# Design review: a minibinder for an Acetobacteraceae DUF3253 protein

A lone tryptophan stood out in an arginine-rich site on the target, a DUF3253 domain-containing protein from Acetobacteraceae.

Target sequence: MSEPAIRDAILAQARACGPEKSFTPEDVARALTSENWQSLLARIRREATVLAREGQIDVLRKGKPVDLDVEVRGVIRLRARA

Starting 68-residue minibinder: MSYFEEFMENLEGALGSSPAEIFASVLALMQEMAEDVKTPEEAREVERDGRRAYREFLREKARREAAQ

Every structure and every effect on binding described here was computed by a predictive model, and none was measured.

The target presented Trp37, Glu26, Arg30 and Arg45 on helices, Arg77 on a strand, and Arg61, Lys62 and the stretch from Arg73 to Val75 on loops. The binder faced them with its first two helices and the loop between. Each candidate made one change to the running best, initially the starting design.

## 1. E35Y

E35Y, in the binder's second helix, gave a predicted loss. Glu35 had hydrogen-bonded to the backbone of target Gly74 and, through its own backbone, to target Arg73. The tyrosine variant could not be placed reliably, so disruption of those bonds was only a plausible cause.

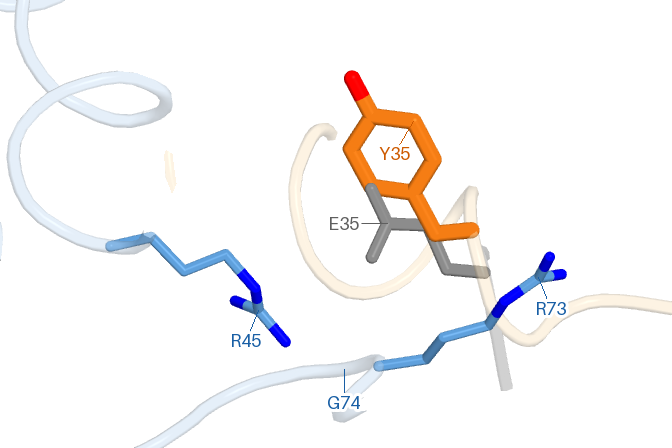
E35Y, with the old side chain in gray, the new one in orange, and target Arg45, Arg73 and Gly74 in blue. Only one of the repeated predictions is pictured each time, with dashes for its possible hydrogen bonds; the description keeps to bonds found in a majority of the models.

## 2. E21K

Reversing a charge in the second helix with E21K led to a predicted loss. Glu21 had formed a salt bridge and a backbone hydrogen bond with target Arg30, plus a hydrogen bond to target Trp37. No dependable complex emerged, but lysine may have been repelled by the arginine.

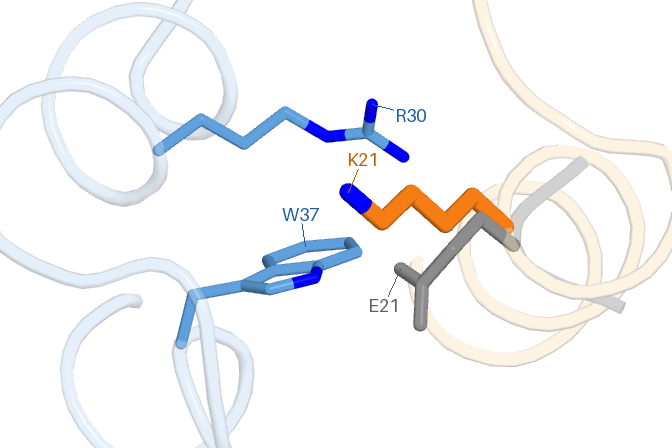
E21K beside target Arg30 and Trp37.

## 3. D36H

A large predicted loss followed D36H in the second helix. Asp36 had made a salt bridge with target Arg61, which a mostly neutral histidine would be unlikely to replace. The candidate's position on the target was uncertain.

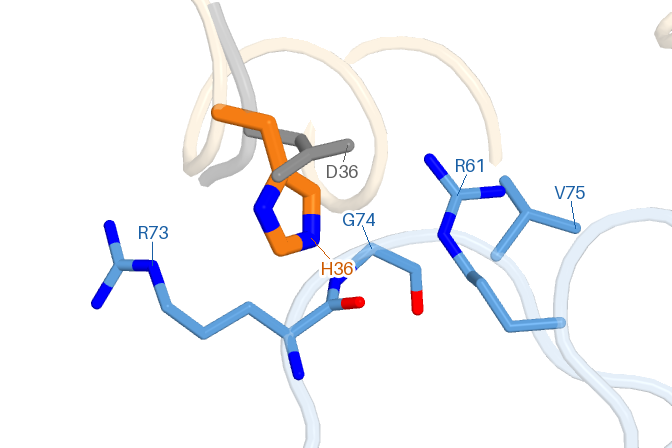
D36H laid onto the earlier design's pose, near target Arg61, Arg73, Gly74 and Val75.

## 4. E6V

In the first helix, E6V produced a large predicted loss. Glu6 had also paired with target Arg61. Valine removed that charge and is a poorer helix former, but without a trustworthy model of the complex these effects could not be separated.

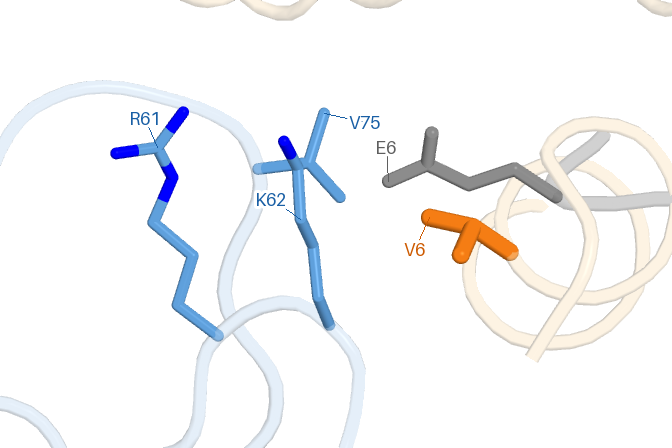
E6V with target Arg61, Lys62 and Val75.

## 5. E32Q

E32Q, in the second helix, brought a predicted gain and became the running best. Glu32 had rested against target Val75; glutamine kept that contact and added a hydrogen bond to target Arg45. Binder Ala28 also settled against target Trp37. A neutral amide may have been easier than a charge to accommodate beside the hydrophobic valine.

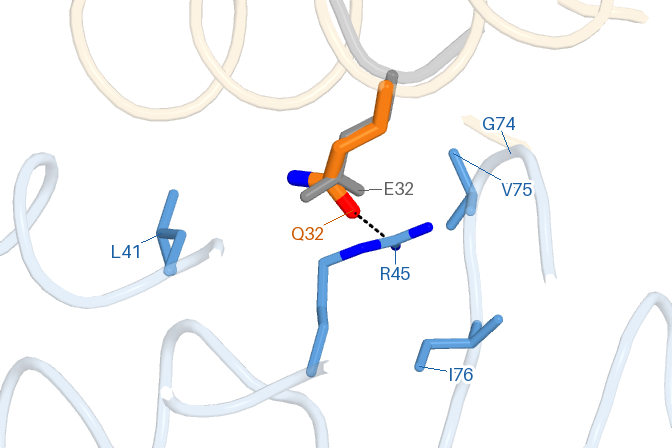
E32Q among target Leu41, Arg45, Gly74, Val75 and Ile76.

## 6. N10Y

Placing an aromatic ring in the first helix with N10Y caused a large predicted loss. Asn10 had hydrogen-bonded to target Arg77. Tyrosine was perhaps too bulky for that space, although the model settled on no clear arrangement.

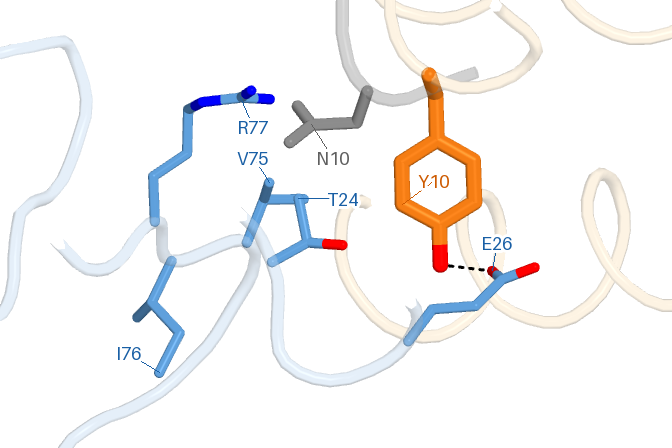
N10Y near target Thr24, Glu26 and Arg77.

## 7. E6D

Shortening the binder's acid with E6D resulted in a predicted loss. In the running best, Glu6 lay against target Val75, whereas aspartate made no lasting contact. Since the charge was unchanged, shorter reach or a weaker preference for helices was the likelier cause.

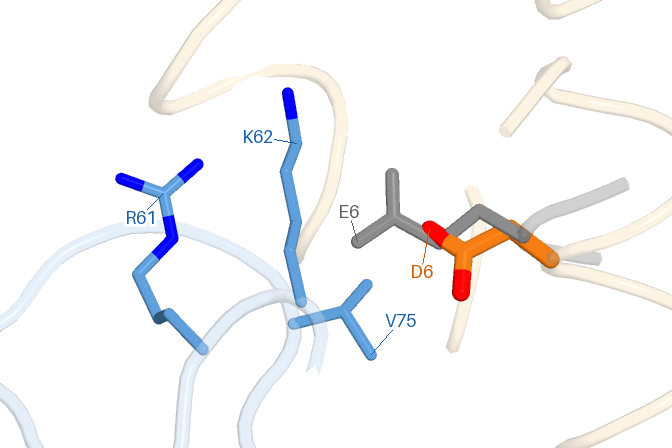
E6D alongside target Arg61, Lys62 and Val75.

## 8. E35Y

E35Y, now on the design carrying Gln32, came out as a predicted loss. Here Glu35 had a salt bridge to target Arg45 as well as its hydrogen bonds to target Arg73 and Gly74. Tyrosine merely leaned on the latter two residues. A new salt bridge between binder Glu6 and target Lys62 apparently did not compensate.

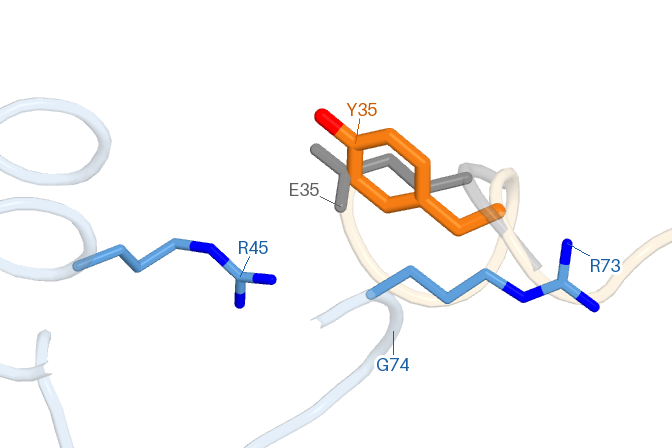
E35Y next to target Arg45, Arg73 and Gly74.

## 9. E21T

A predicted gain came with E21T, which was carried forward alongside Gln32. Threonine gave up the glutamate's bonds to target Arg30 and Trp37 and only grazed those residues.

Elsewhere, binder Asn10 met target Thr24, binder Ala24 met target Trp37, and binder Gln32 hydrogen-bonded to target Glu26. The binder's Ser25, Ala28 and Glu35 lost their respective links to target Glu26, Trp37 and Arg45. The smaller side chain may have let the binder seat differently, since its own contacts did not explain the gain.

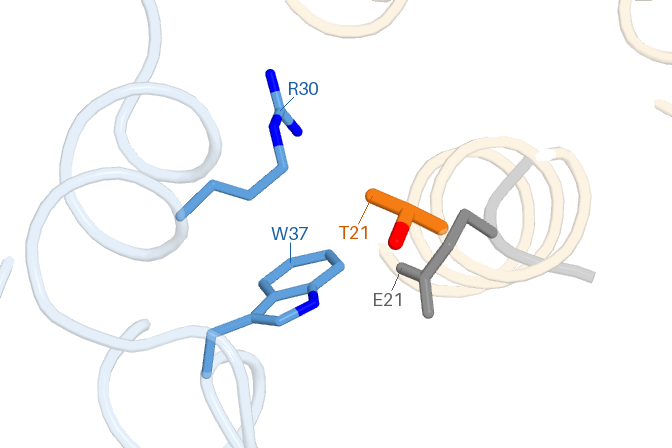
E21T facing target Arg30 and Trp37.

## 10. E35W

E35W registered a predicted loss. Tryptophan lay against target Arg73 and Gly74 without the hydrogen bonds Glu35 had made, and binder Gln32 lost its bond to target Glu26. As with tyrosine, aromatic surface seemed a poor substitute for polar bonds to this loop.

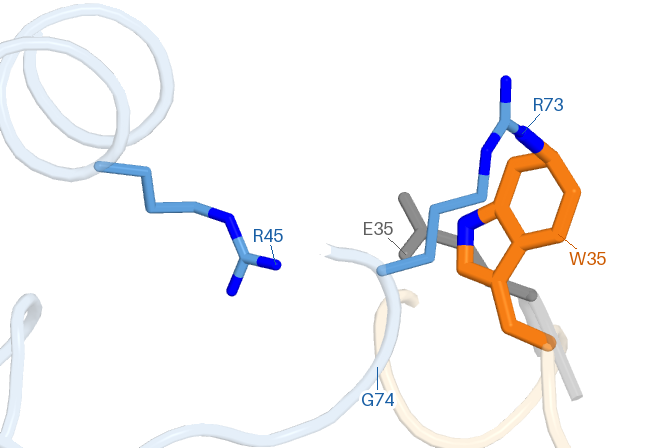
E35W with target Arg45, Arg73 and Gly74.

## 11. S25T

Adding a methyl group in the second helix through S25T yielded a large predicted gain, and this candidate became the running best. Threonine preserved the serine's hydrogen bond to target Arg30 and also fitted against target Glu26. The backbone of binder Gly13 gained a hydrogen bond to the same arginine, while binder Gln32 lost its bond to target Arg45. The methyl probably improved the fit while leaving the hydroxyl available.

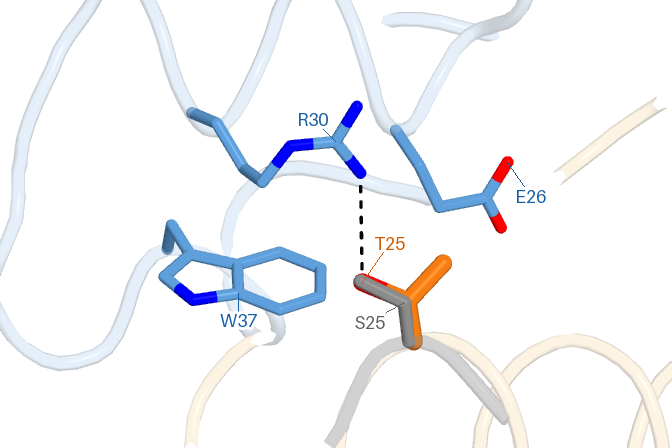
S25T amid target Glu26, Arg30 and Trp37.

## 12. D36N

Swapping acid for amide with D36N meant a large predicted loss. The salt bridge from binder Asp36 to target Arg61 disappeared, and asparagine rested on target Arg73 instead. Binder Glu6 switched its salt bridge from target Lys62 to Arg61. Together with the histidine result, this suggested that position 36 needed its negative charge.

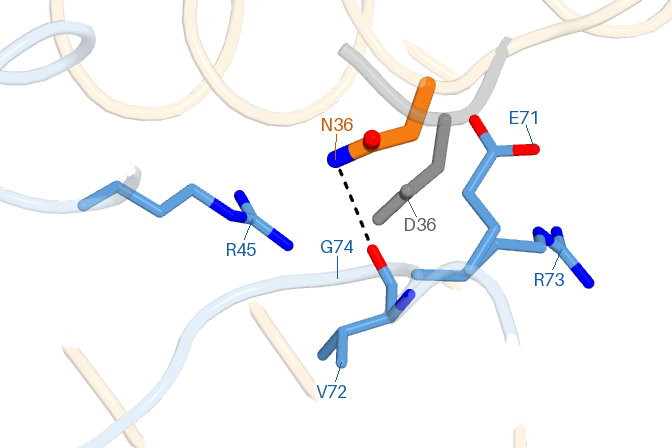
D36N, with the old binder laid onto the new pose, near target Arg45, Glu71, Arg73 and Gly74.

## 13. E6A

E6A left predicted binding essentially unchanged, and the running best kept Glu6. Alanine dropped the salt bridge to target Lys62 and found no stable partner, so that bridge appeared dispensable. Alanine and glutamate both suit helices better than valine or aspartate, which could explain the pattern here, though those changes were made on different backgrounds.

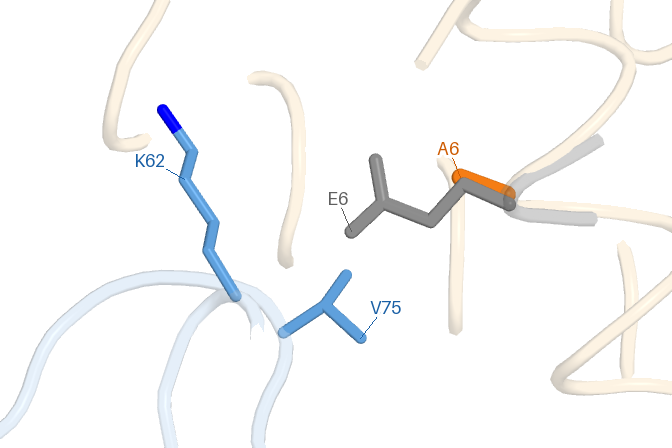
E6A beside target Lys62 and Val75.

## 14. A14K

In the binder's connecting loop, A14K incurred a large predicted loss. Alanine had only brushed target Asp27 and Arg30. Lysine formed a salt bridge with the aspartate but brought its positive charge close to the arginine. Among other shifts, binder Glu6, Glu9 and Asn10 lost interactions with target Lys62, Arg77 and Thr24, respectively. Repulsion and a disturbed first helix may have outweighed the new contacts.

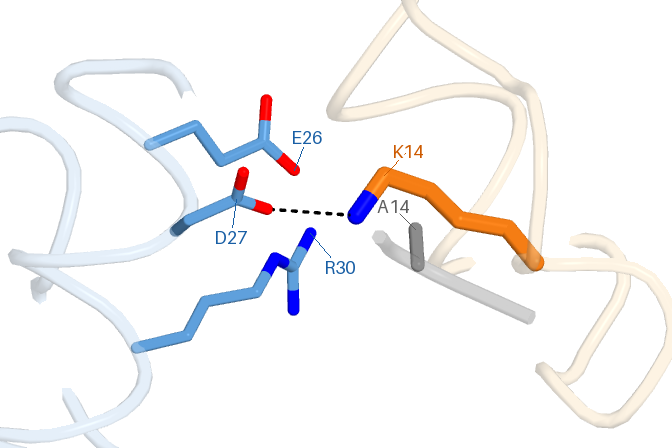
A14K near target Glu26, Asp27 and Arg30.

## 15. E35P

The outcome of E35P was a large predicted loss. Glu35 had been hydrogen-bonded to target Arg73 and Gly74, and the proline variant had no convincing placement. Proline lacks both a polar side chain and a backbone amide hydrogen, so it may have broken those bonds and distorted the helix too.

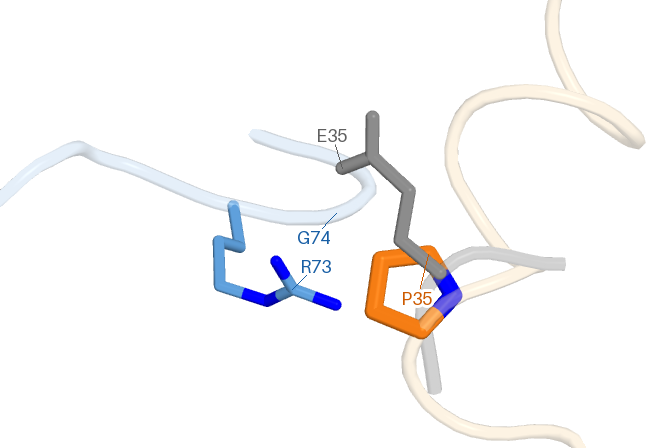
E35P laid onto the earlier design's pose, by target Arg73 and Gly74.

## 16. T21W

Enlarging the side chain with T21W gave a large predicted loss. Thr21 by now sat against target Arg30 and Trp37. Tryptophan touched both and reached target Ser34, and binder Ala28 regained contact with target Trp37. However, binder Thr25 lost its hydrogen bond to target Arg30, suggesting that the bulk displaced a more valuable interaction.

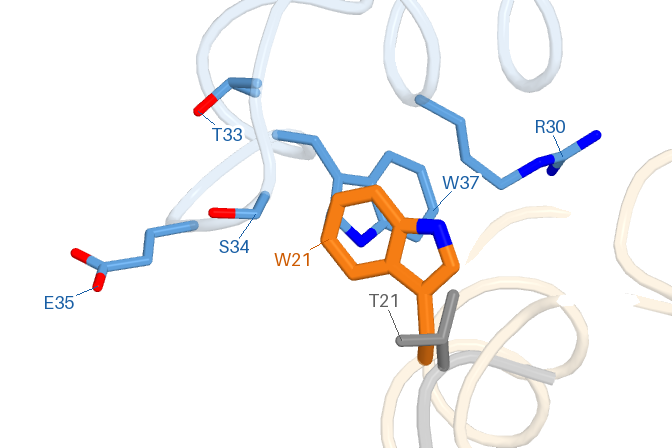
T21W among target Arg30, Ser34 and Trp37.

## 17. M1Q

At the binder's N-terminus, M1Q made no appreciable predicted difference and was not kept. Neither methionine nor glutamine consistently touched the target, as expected for a position outside the interface.

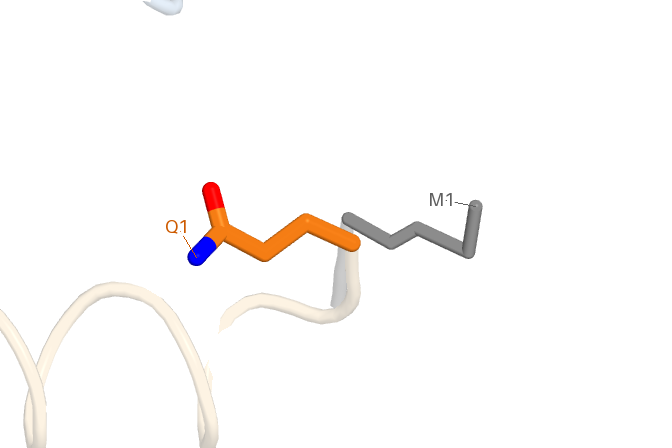
M1Q, with no target residue close enough to be drawn.

## 18. N10E

N10E ended in a large predicted loss. Asn10 had nestled against target Thr24 while hydrogen-bonding to target Arg77. An acid might seem a natural partner for arginine, but this complex could not be modelled with confidence. Extra length, or repulsion from nearby target Glu26, may have been responsible.

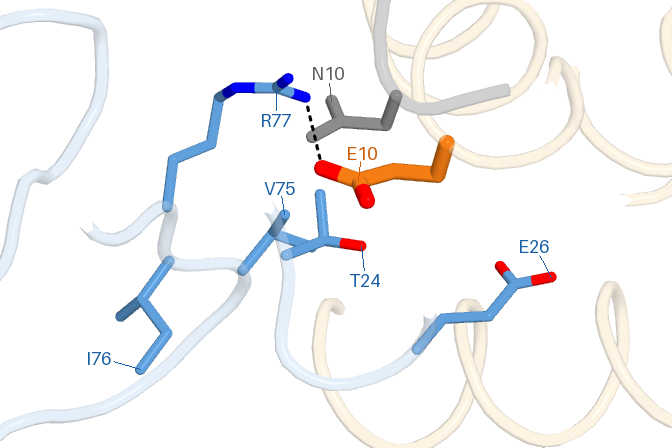
N10E with target Thr24, Glu26 and Arg77.

## 19. G13H

Adding a side chain to the connecting loop with G13H led to a large predicted loss. Histidine contacted target Phe23 and Asp27 and hydrogen-bonded to the latter, but the glycine's backbone bond to target Arg30 was gone. The loop may have needed glycine's small size or flexibility to make that bond.

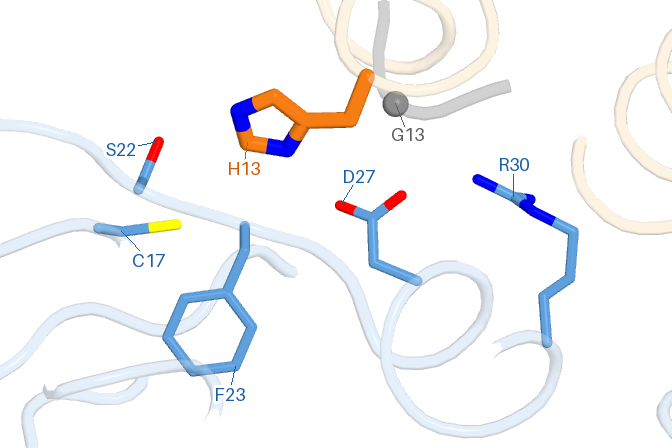
G13H near target Phe23, Asp27 and Arg30.

## The overall best design

Candidate 11, combining E32Q, E21T and S25T, ranked best. It showed a large predicted gain over the start, and its interface was modelled with confidence.

Final sequence: MSYFEEFMENLEGALGSSPATIFATVLALMQQMAEDVKTPEEAREVERDGRRAYREFLREKARREAAQ

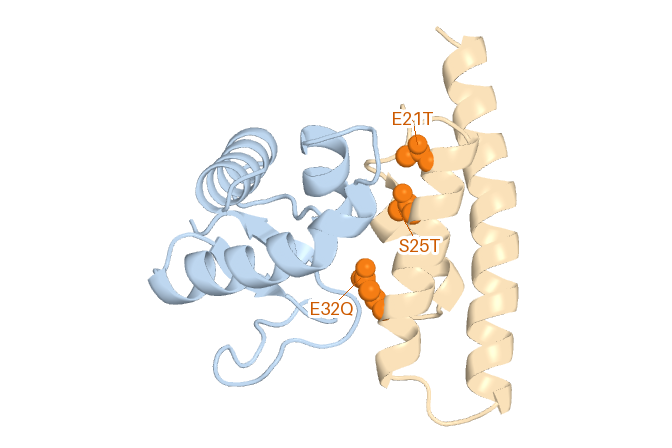
The whole final complex, with the target in pale blue, the binder in pale orange and the side chains changed by E21T, S25T and E32Q as orange spheres.

## What this target wants from a binder

Around target Glu26, Arg30 and Trp37, the predictions favored compact binder residues: Thr21 and Ala24 against the tryptophan, Thr25 with both a hydroxyl and a methyl, and Gly13 offering its backbone to the arginine. Binder Asn10 supplied a short, neutral amide for target Thr24 and Arg77.

Along the target's loops, they favored an acid at binder position 36 for target Arg61, glutamate at 35 for target Arg73 and Gly74, and glutamine at 32 beside target Val75. Binder Leu29 and Met33 also covered that valine, and binder Glu9 met target Arg77, though none of these was varied. Binder position 6 tolerated alanine, but valine and aspartate were disfavored.

The predictions argued against aromatic bulk at binder positions 10, 13, 21 and 35, lysine near target Arg30, glutamate at binder position 10, proline at 35, and removing the charge at 36. New contacts often failed to pay for the hydrogen bonds or salt bridges they displaced.